A binder for this site must pair with a cluster of glutamates while also covering the nonpolar side chains between them and satisfying exposed backbone groups. Burying a carboxylate without a partner is costly, so charge and shape have to be solved together. The site is mostly helical and belongs to a PapB/FocB family fimbrial expression transcriptional regulator from Edwardsiella.

Target sequence: MNENRLSDRKHIDRFLYPGKVPIEHFEMLVELSGIRSKRVIMALERYLVGGEKRKTLCETNAVSLSYFSVKLKQLHNCSVLVMKLCPYYDFSLAKNKNDK

Starting antibody Fv: VH: QVQLVQSGAEVKKPGSSVKVSCKASGGTFLNYIFSWVRQAPGQGLEWMGRIMPILGTANYAQKFQGRVTITADESTSTAYMELSSLRSEDTAVYYCASVPVIRPKGNRADDIWGQGTMVTVSS VL: DIQMTQSPSSLSASVGDRVTITCRASQGVRRGLAWYQQKPGKAPKLLIYDASSLQTGVPSRFSGSGSGTDFTFTISSLQPEDIATYYCQQVLYAVRTFGGGTKVEIK

In silico complex, binder last:
Amino acid sequence: MNENRLSDRKHIDRFLYPGKVPIEHFEMLVELSGIRSKRVIMALERYLVGGEKRKTLCETNAVSLSYFSVKLKQLHNCSVLVMKLCPYYDFSLAKNKNDK
Amino acid sequence: QVQLVQSGAEVKKPGSSVKVSCKASGGTFLNYIFSWVRQAPGQGLEWMGRIMPILGTANYAQKFQGRVTITADESTSTAYMELSSLRSEDTAVYYCASVPVIRPKGNRADDIWGQGTMVTVSS
Amino acid sequence: DIQMTQSPSSLSASVGDRVTITCRASQGVRRGLAWYQQKPGKAPKLLIYDASSLQTGVPSRFSGSGSGTDFTFTISSLQPEDIATYYCQQVLYAVRTFGGGTKVEIK
């Protein structure tokens, strides 16, 4: 068993899991990441939003598994950075004022 | 909650273009996604495309790729749909609709709709 | 684009009847499906999102179920005001698609 798998399980609620990412969340992450290839973006969408298998996605979109993995890691890193930025923002006060 | 008011009915000749506006009020414009849906007389709903103004990105149904352009102007809180190379089969009511970018739970759908804009294409 | 096949295209039923409409996606869309009601001359009204979640203010006689490719919309006891055309819509991906619609009439 790889130690990285045990560490990854500790972060399950903070990671991008296949089929668990809403489309708008995905689209904002893609914008932040700077990923531009339409083929890899479509493959990533079907994976993260749709929950389809990586092998099928890469064959259908003509994207290598290694390139897909690099770009998936890039999106993950963006997501982690967004989570680390959250304490610098106070969403509760803004929401309460808007709820009047 | 946002309200959507569309521009008035238009009569167009084949080969021309039409640009329909959808003014949003009662909310923060950048917090919404705007979709365009049309309905020819006696026919079903046909999804055309959407825009996420905060990103400036649009997505189109394959049928309309190359003929439709969806844009947004934050300064006027207005979304636009422009359809070019009009033909008689483009005669329809054109709706704008919206959904928040941020949703707390589940796959959400357009819950706020404009009143519709009739576009008639005739020679 | 994902194709949505809705059936039947029309139906007639009596007040109080259970009405069932189906929608099939050309590929899996998980729970990314919505149902709309449209009355003549009006914009569509959202009834159900996320396959089975009732939109605020929608009567409980409306329900939805299903996941993946096969979805069902049910009116448990048809009322006179439910005369309308009903549409499913795939809402999982950025490019959305509607079903062909089902016109519901009272006998």

All structures and outcomes here are computed, so every statement about binding is a prediction from a modelled interface and not a measurement. Residues are numbered sequentially along each chain, without an antibody numbering scheme.

At the outset, the heavy chain faces target E24, E27, M28 and E31, while the light chain covers target G19, I23 and the stretch from E45 to G50. Each step mutates the working design, the best found so far, and is compared with it.

Step 1 combines heavy-chain R103G/N107Y with light-chain R30Q. R103 forms a salt bridge with target E24, and N107 has no lasting contact. R30 hydrogen-bonds to the target G19 backbone and lies against G19 and G50, close to the like-charged K20. The modelled interaction is essentially unchanged, and the mutations are set aside. G103 loses the bridge, Y107 grazes G19, and Q30 bonds to the backbone of target G19, V49 and G50. Gains and losses may be cancelling.

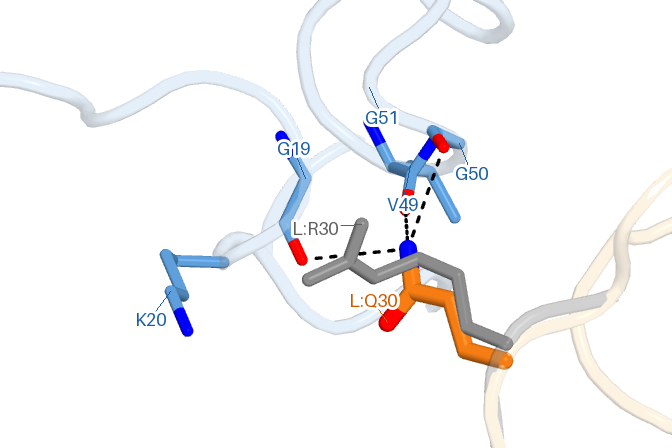
Light-chain R30Q near target G19, K20, V49 and G50, with the old side chain gray, the new one orange and target residues blue. Dashes in these pictures mark polar contacts in a single prediction; the discussion ignores those that don't recur across predictions.

Step 2 joins heavy-chain V101P to light-chain L92T/Y93H. V101 rests on target M28, L92 on V49, and Y93 across E45, R46, V49 and G50. The variant is far inferior by the score. It cannot be placed reliably on the target, so its contacts are unknown. Altering three packing residues at once may remove too much nonpolar surface.

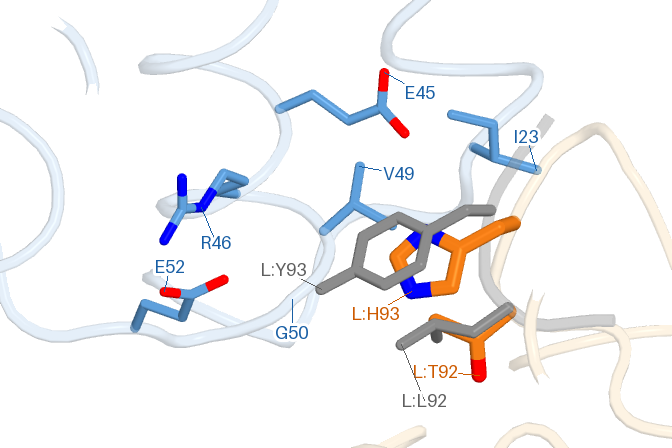
Light-chain L92T/Y93H with target I23, E45, R46, V49 and G50.

Step 3 is light-chain Q27S/R30F, replacing a hydrogen bond to target R46 and the arginine that bonds to the G19 backbone. The modelled interaction gets weaker. S27 makes no regular contact, and F30 only leans on target G50. Neither hydrogen bond is replaced, which plausibly explains the decline.

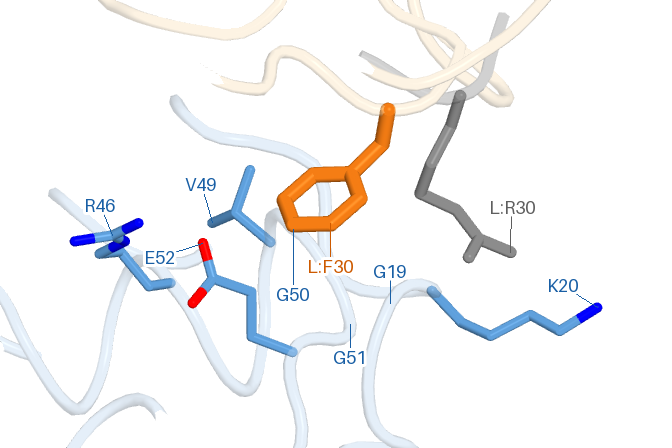
Light-chain R30F with target G19, K20, R46, V49 and G50.

Step 4 makes light-chain L92V, shortening the residue that covers target V49. By the score, the result is inferior. V92 only brushes target I23 and V49, and light-chain Q27 loses its bond to target R46, although light-chain R30 gains one to the V49 backbone and moves clear of K20. Valine probably lacks the reach to fill this space.

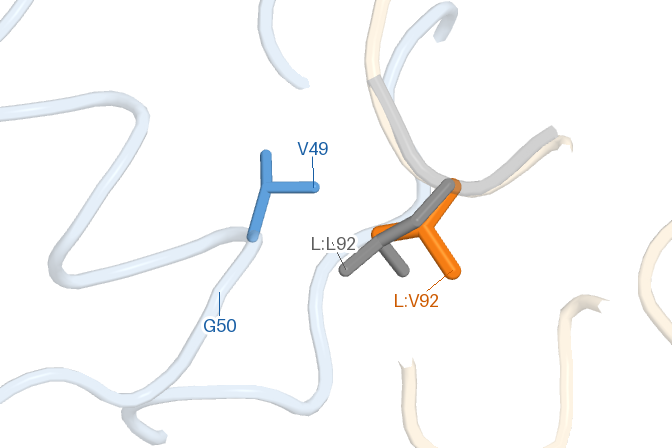
Light-chain L92V beside target V49 and G50.

In step 5, heavy-chain R50Y replaces an arginine that bridges both target E24 and E27. A weaker modelled interaction follows. Y50 and heavy-chain N59 hydrogen-bond to E27, and heavy-chain R108 picks up E24, but heavy-chain I33 and R103 and light-chain R96 all lose their hold on E24. A neutral hydroxyl seems a poor substitute for a positive charge between two carboxylates.

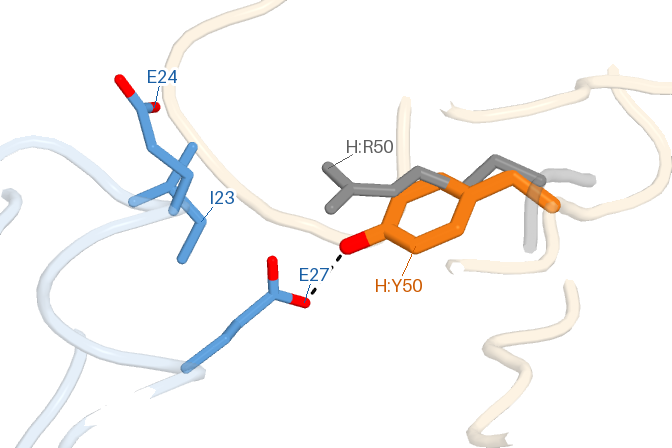
Heavy-chain R50Y with target I23, E24 and E27.

Step 6 combines heavy-chain R50Y/L55I with light-chain Y93W. Besides the bridging arginine, this changes L55, which lies along target E27, M28 and E31, and the tyrosine spanning E45, R46, V49 and G50. The modelled interaction weakens. Y50 bonds to E27, I55 keeps the leucine's partners, and W93 keeps all but V49. Since R50Y is unfavorable alone, little can be concluded about the other two.

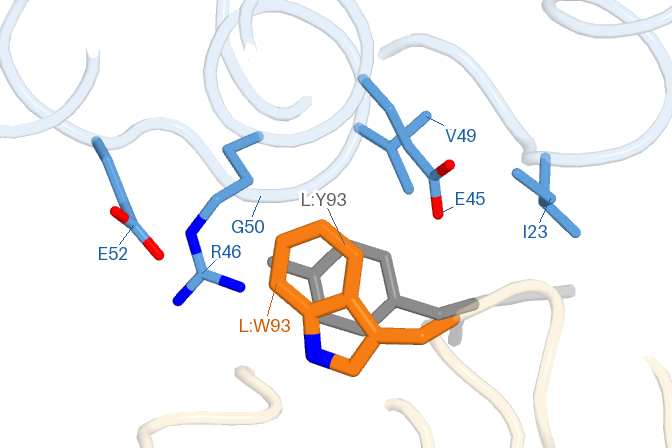
Light-chain Y93W with target I23, E45, R46, V49 and G50.

Step 7, light-chain R30F/A94V, changes the arginine at the target G19 backbone and the alanine touching I23. The score marks this variant as far inferior, and no dependable bound arrangement emerges. The phenylalanine side chain cannot donate a hydrogen bond, and valine may crowd I23, but the two effects cannot be separated.

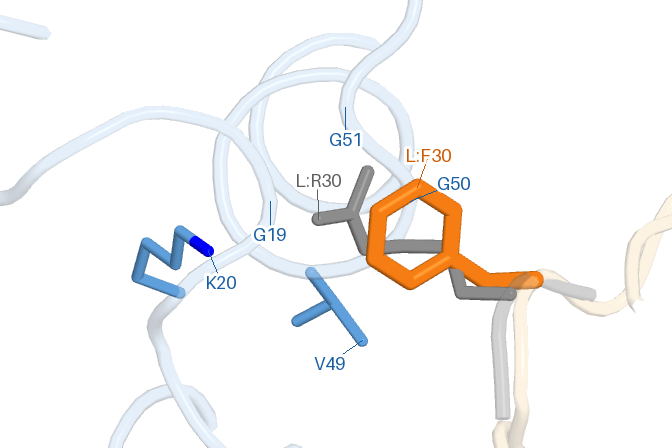
Light-chain R30F near target G19, K20, V49 and G50.

Step 8 is heavy-chain I33V/R50M. I33 sits against target E24, and R50 pairs with E24 and E27. The modelled interaction gets weaker. The antibody settles in a different position, with V33 just reaching E24 and M50 just reaching E27. Methionine offers length without charge, again suggesting that the charge matters at position 50.

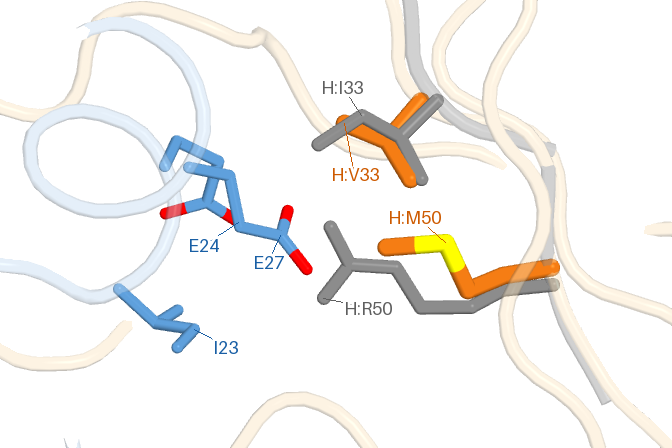
Heavy-chain I33V/R50M with target I23, E24 and E27.

Step 9 makes light-chain R30N alone, at the residue that touches target G19 and G50 and lies near K20. The modelled interaction gets stronger, and this variant becomes the working design. N30 hydrogen-bonds to the backbone of target V49 and G50. A neutral amide probably suits this spot because it satisfies backbone groups without bringing positive charge toward the lysine. Glutamine made similar bonds in step 1, where the accompanying mutations may have hidden a benefit.

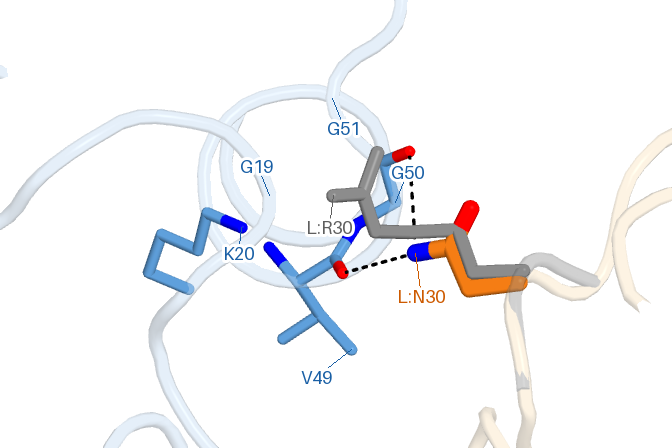
Light-chain R30N near target G19, K20, V49 and G50.

Step 10 takes heavy-chain I33V by itself, trimming a residue that rests against target E24. The score hardly moves, and the mutation is not kept. V33 makes only marginal contact with E24, so the extra methyl group appears to contribute little. This points to R50M as the likelier cause of the loss in step 8.

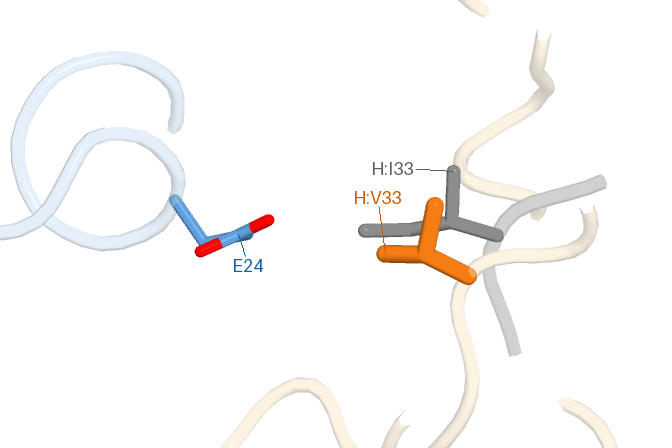
Heavy-chain I33V beside target E24.

Step 11 is heavy-chain I33V/M52L, where I33 touches target E24 and M52 lies over E24 and E27. The pair is superior by the score, and both mutations enter the working design. V33 now sits against E24, L52 keeps both of the methionine's partners, and light-chain N30 trades its bond to target V49 for one to G19. Because I33V alone is neutral, the gain probably comes from M52L or from the pairing. The less flexible leucine may fit the glutamates' methylene groups better, though the contacts do not establish this.

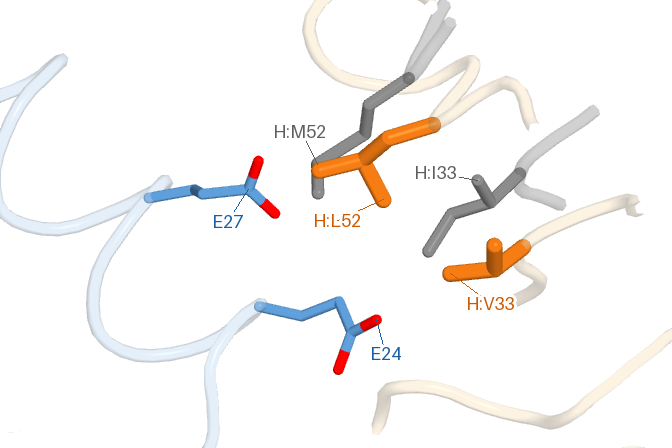
Heavy-chain I33V/M52L with target E24 and E27.

Step 12 pairs heavy-chain R50Y with light-chain L92F, replacing the arginine at target E24 and E27 and the leucine on V49. The modelled interaction is much weaker, and the complex has no trustworthy geometry. R50Y is already known to be unfavorable, and a rigid ring at position 92 may add a steric problem.

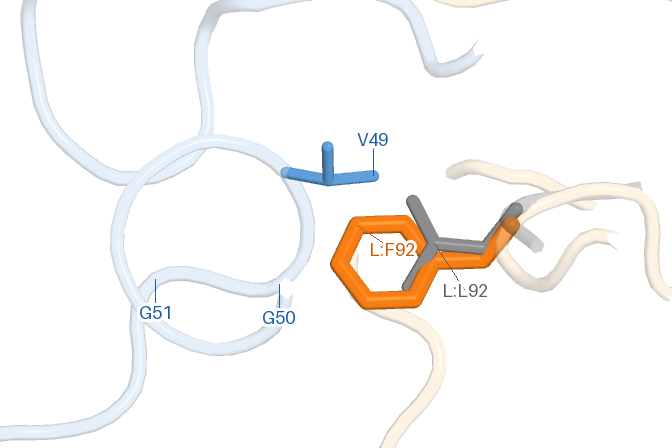
Light-chain L92F, overlaid on the earlier design's pose, with target V49, G50 and G51.

In step 13, heavy-chain I54V shortens a residue that only skims target M28. The variant is about level by the score, so isoleucine stays. V54 skims M28 in the same way, as might be expected at the rim of an interface.

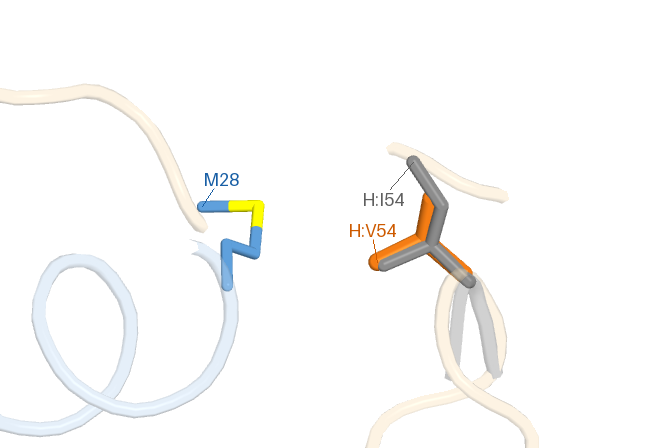
Heavy-chain I54V beside target M28.

Step 14, heavy-chain I54Y, puts an aromatic ring at that same light contact with target M28. Here the modelled interaction weakens. Y54 finds no stable partner, and heavy-chain L52 comes away from target E24 and E27. Light-chain A94 regains target I23, and light-chain N30 bonds to V49 and G50 in place of G19. The ring may disturb the seating of its own loop.

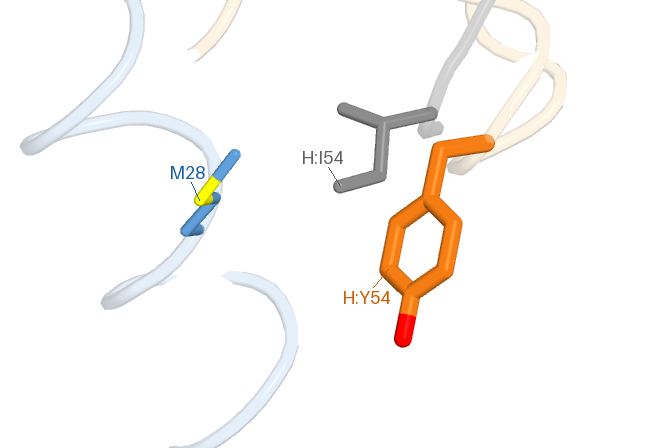
Heavy-chain I54Y beside target M28.

Step 15 makes light-chain L92Y at the leucine covering target V49. The result is far inferior by the score. Y92 still touches V49 and adds hydrogen bonds to the target G19 and V49 backbone, but the antibody is displaced and light-chain Y93 loses target E45. The new bonds apparently cannot repay the cost of accommodating the ring.

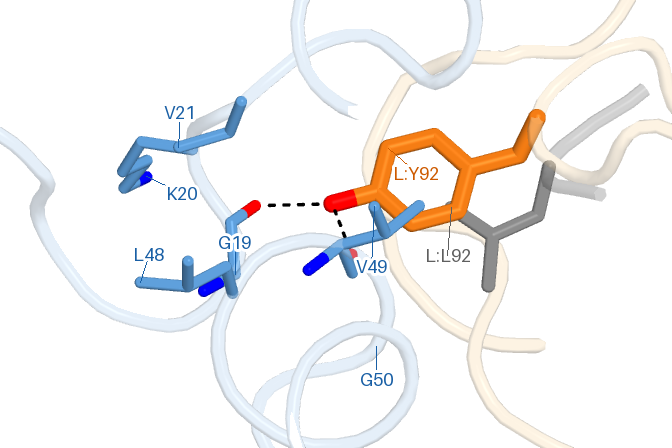
Light-chain L92Y with target G19, K20, V21, L48, V49 and G50.

Step 16 combines heavy-chain V99K/A109G with light-chain V29D, at three residues with no persistent target contact. The modelled interaction gets stronger, and all three are carried forward. K99 forms a salt bridge with target E24, G109 and D29 remain out of contact, and light-chain N30 recovers its bond to the target V49 backbone. The new charge pair is the most evident explanation, but the other two mutations could contribute through loop shape.

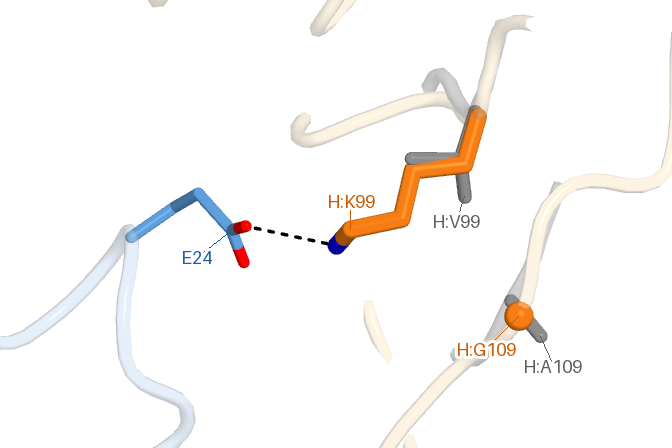
Heavy-chain V99K/A109G with target E24.

Step 17 joins heavy-chain P104D to light-chain Y93I. In the working design, P104 rests on target P22, and Y93 covers E45, V49 and G50. The combination is inferior by the score. D104 scarcely meets P22, and I93 only grazes target I23 and E45. Both sites lose packing, and either could account for the result.

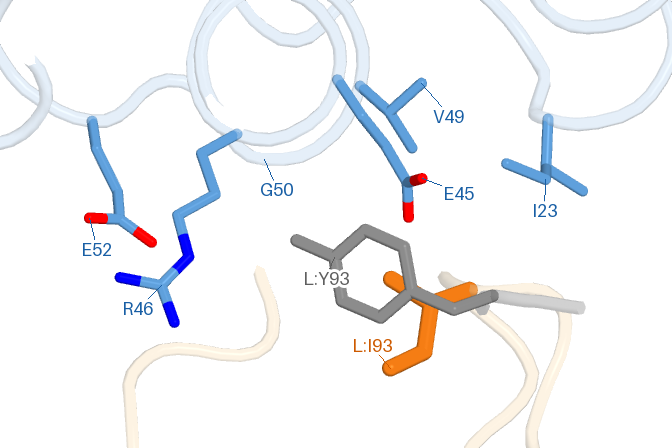
Light-chain Y93I with target I23, E45, R46, V49 and G50.

Step 18 is heavy-chain L55Y, at the leucine lying along target E27, M28 and E31. The modelled interaction becomes weaker. Y55 keeps M28 and E31 but loses E27, and heavy-chain L52 loses E24 and E27. As in step 14, a bulky ring seems to lift this loop off the helix.

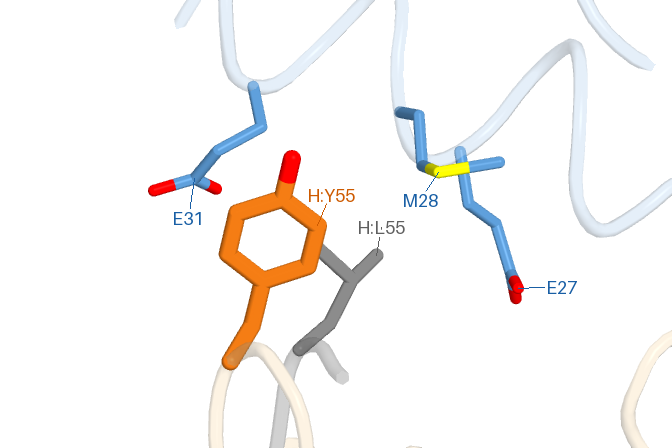
Heavy-chain L55Y with target E27, M28 and E31.

The best design overall is that of step 16, carrying heavy-chain I33V/M52L/V99K/A109G and light-chain V29D/R30N. It is far superior to the starting antibody by the score, and its interface is predicted with confidence.

Final antibody Fv: VH: QVQLVQSGAEVKKPGSSVKVSCKASGGTFLNYVFSWVRQAPGQGLEWMGRILPILGTANYAQKFQGRVTITADESTSTAYMELSSLRSEDTAVYYCASKPVIRPKGNRGDDIWGQGTMVTVSS VL: DIQMTQSPSSLSASVGDRVTITCRASQGDNRGLAWYQQKPGKAPKLLIYDASSLQTGVPSRFSGSGSGTDFTFTISSLQPEDIATYYCQQVLYAVRTFGGGTKVEIK

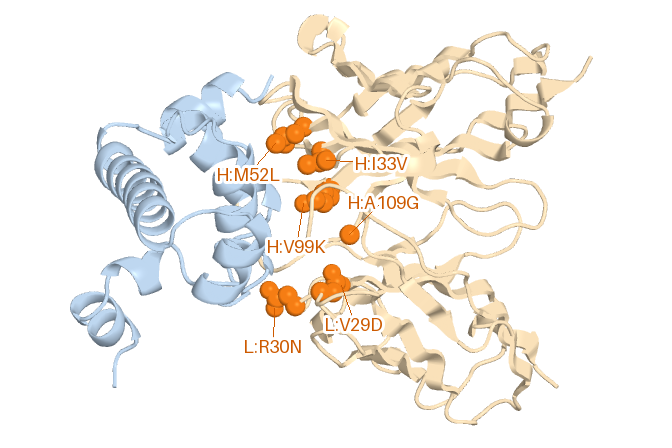
The whole final complex, with the target pale blue, the binder pale orange and side chains that differ from the start as orange spheres.

The predictions favor positive charge directed at the target's glutamates. In the final model, heavy-chain R50 pairs with E27, while heavy-chain K99 and light-chain R96 pair with E24. Around these bridges they favor moderately sized nonpolar side chains: heavy-chain V33, L52 and V101 against E24, L52 and L55 against E27, L55 also against M28 and E31, and P104 on P22.

On the light chain, they favor a small neutral amide at position 30 to bond to the target backbone near K20, and leucine at 92 to cover V49. Tyrosine at 93 spans target E45, V49 and G50, although its replacements appear only in combinations. The changes to avoid, by these predictions, are removing the charge at heavy-chain 50, shrinking or enlarging light-chain L92, and placing tyrosine at heavy-chain 54 or 55. Phenylalanine at light-chain 30 is also suspect, since both variants containing it score poorly.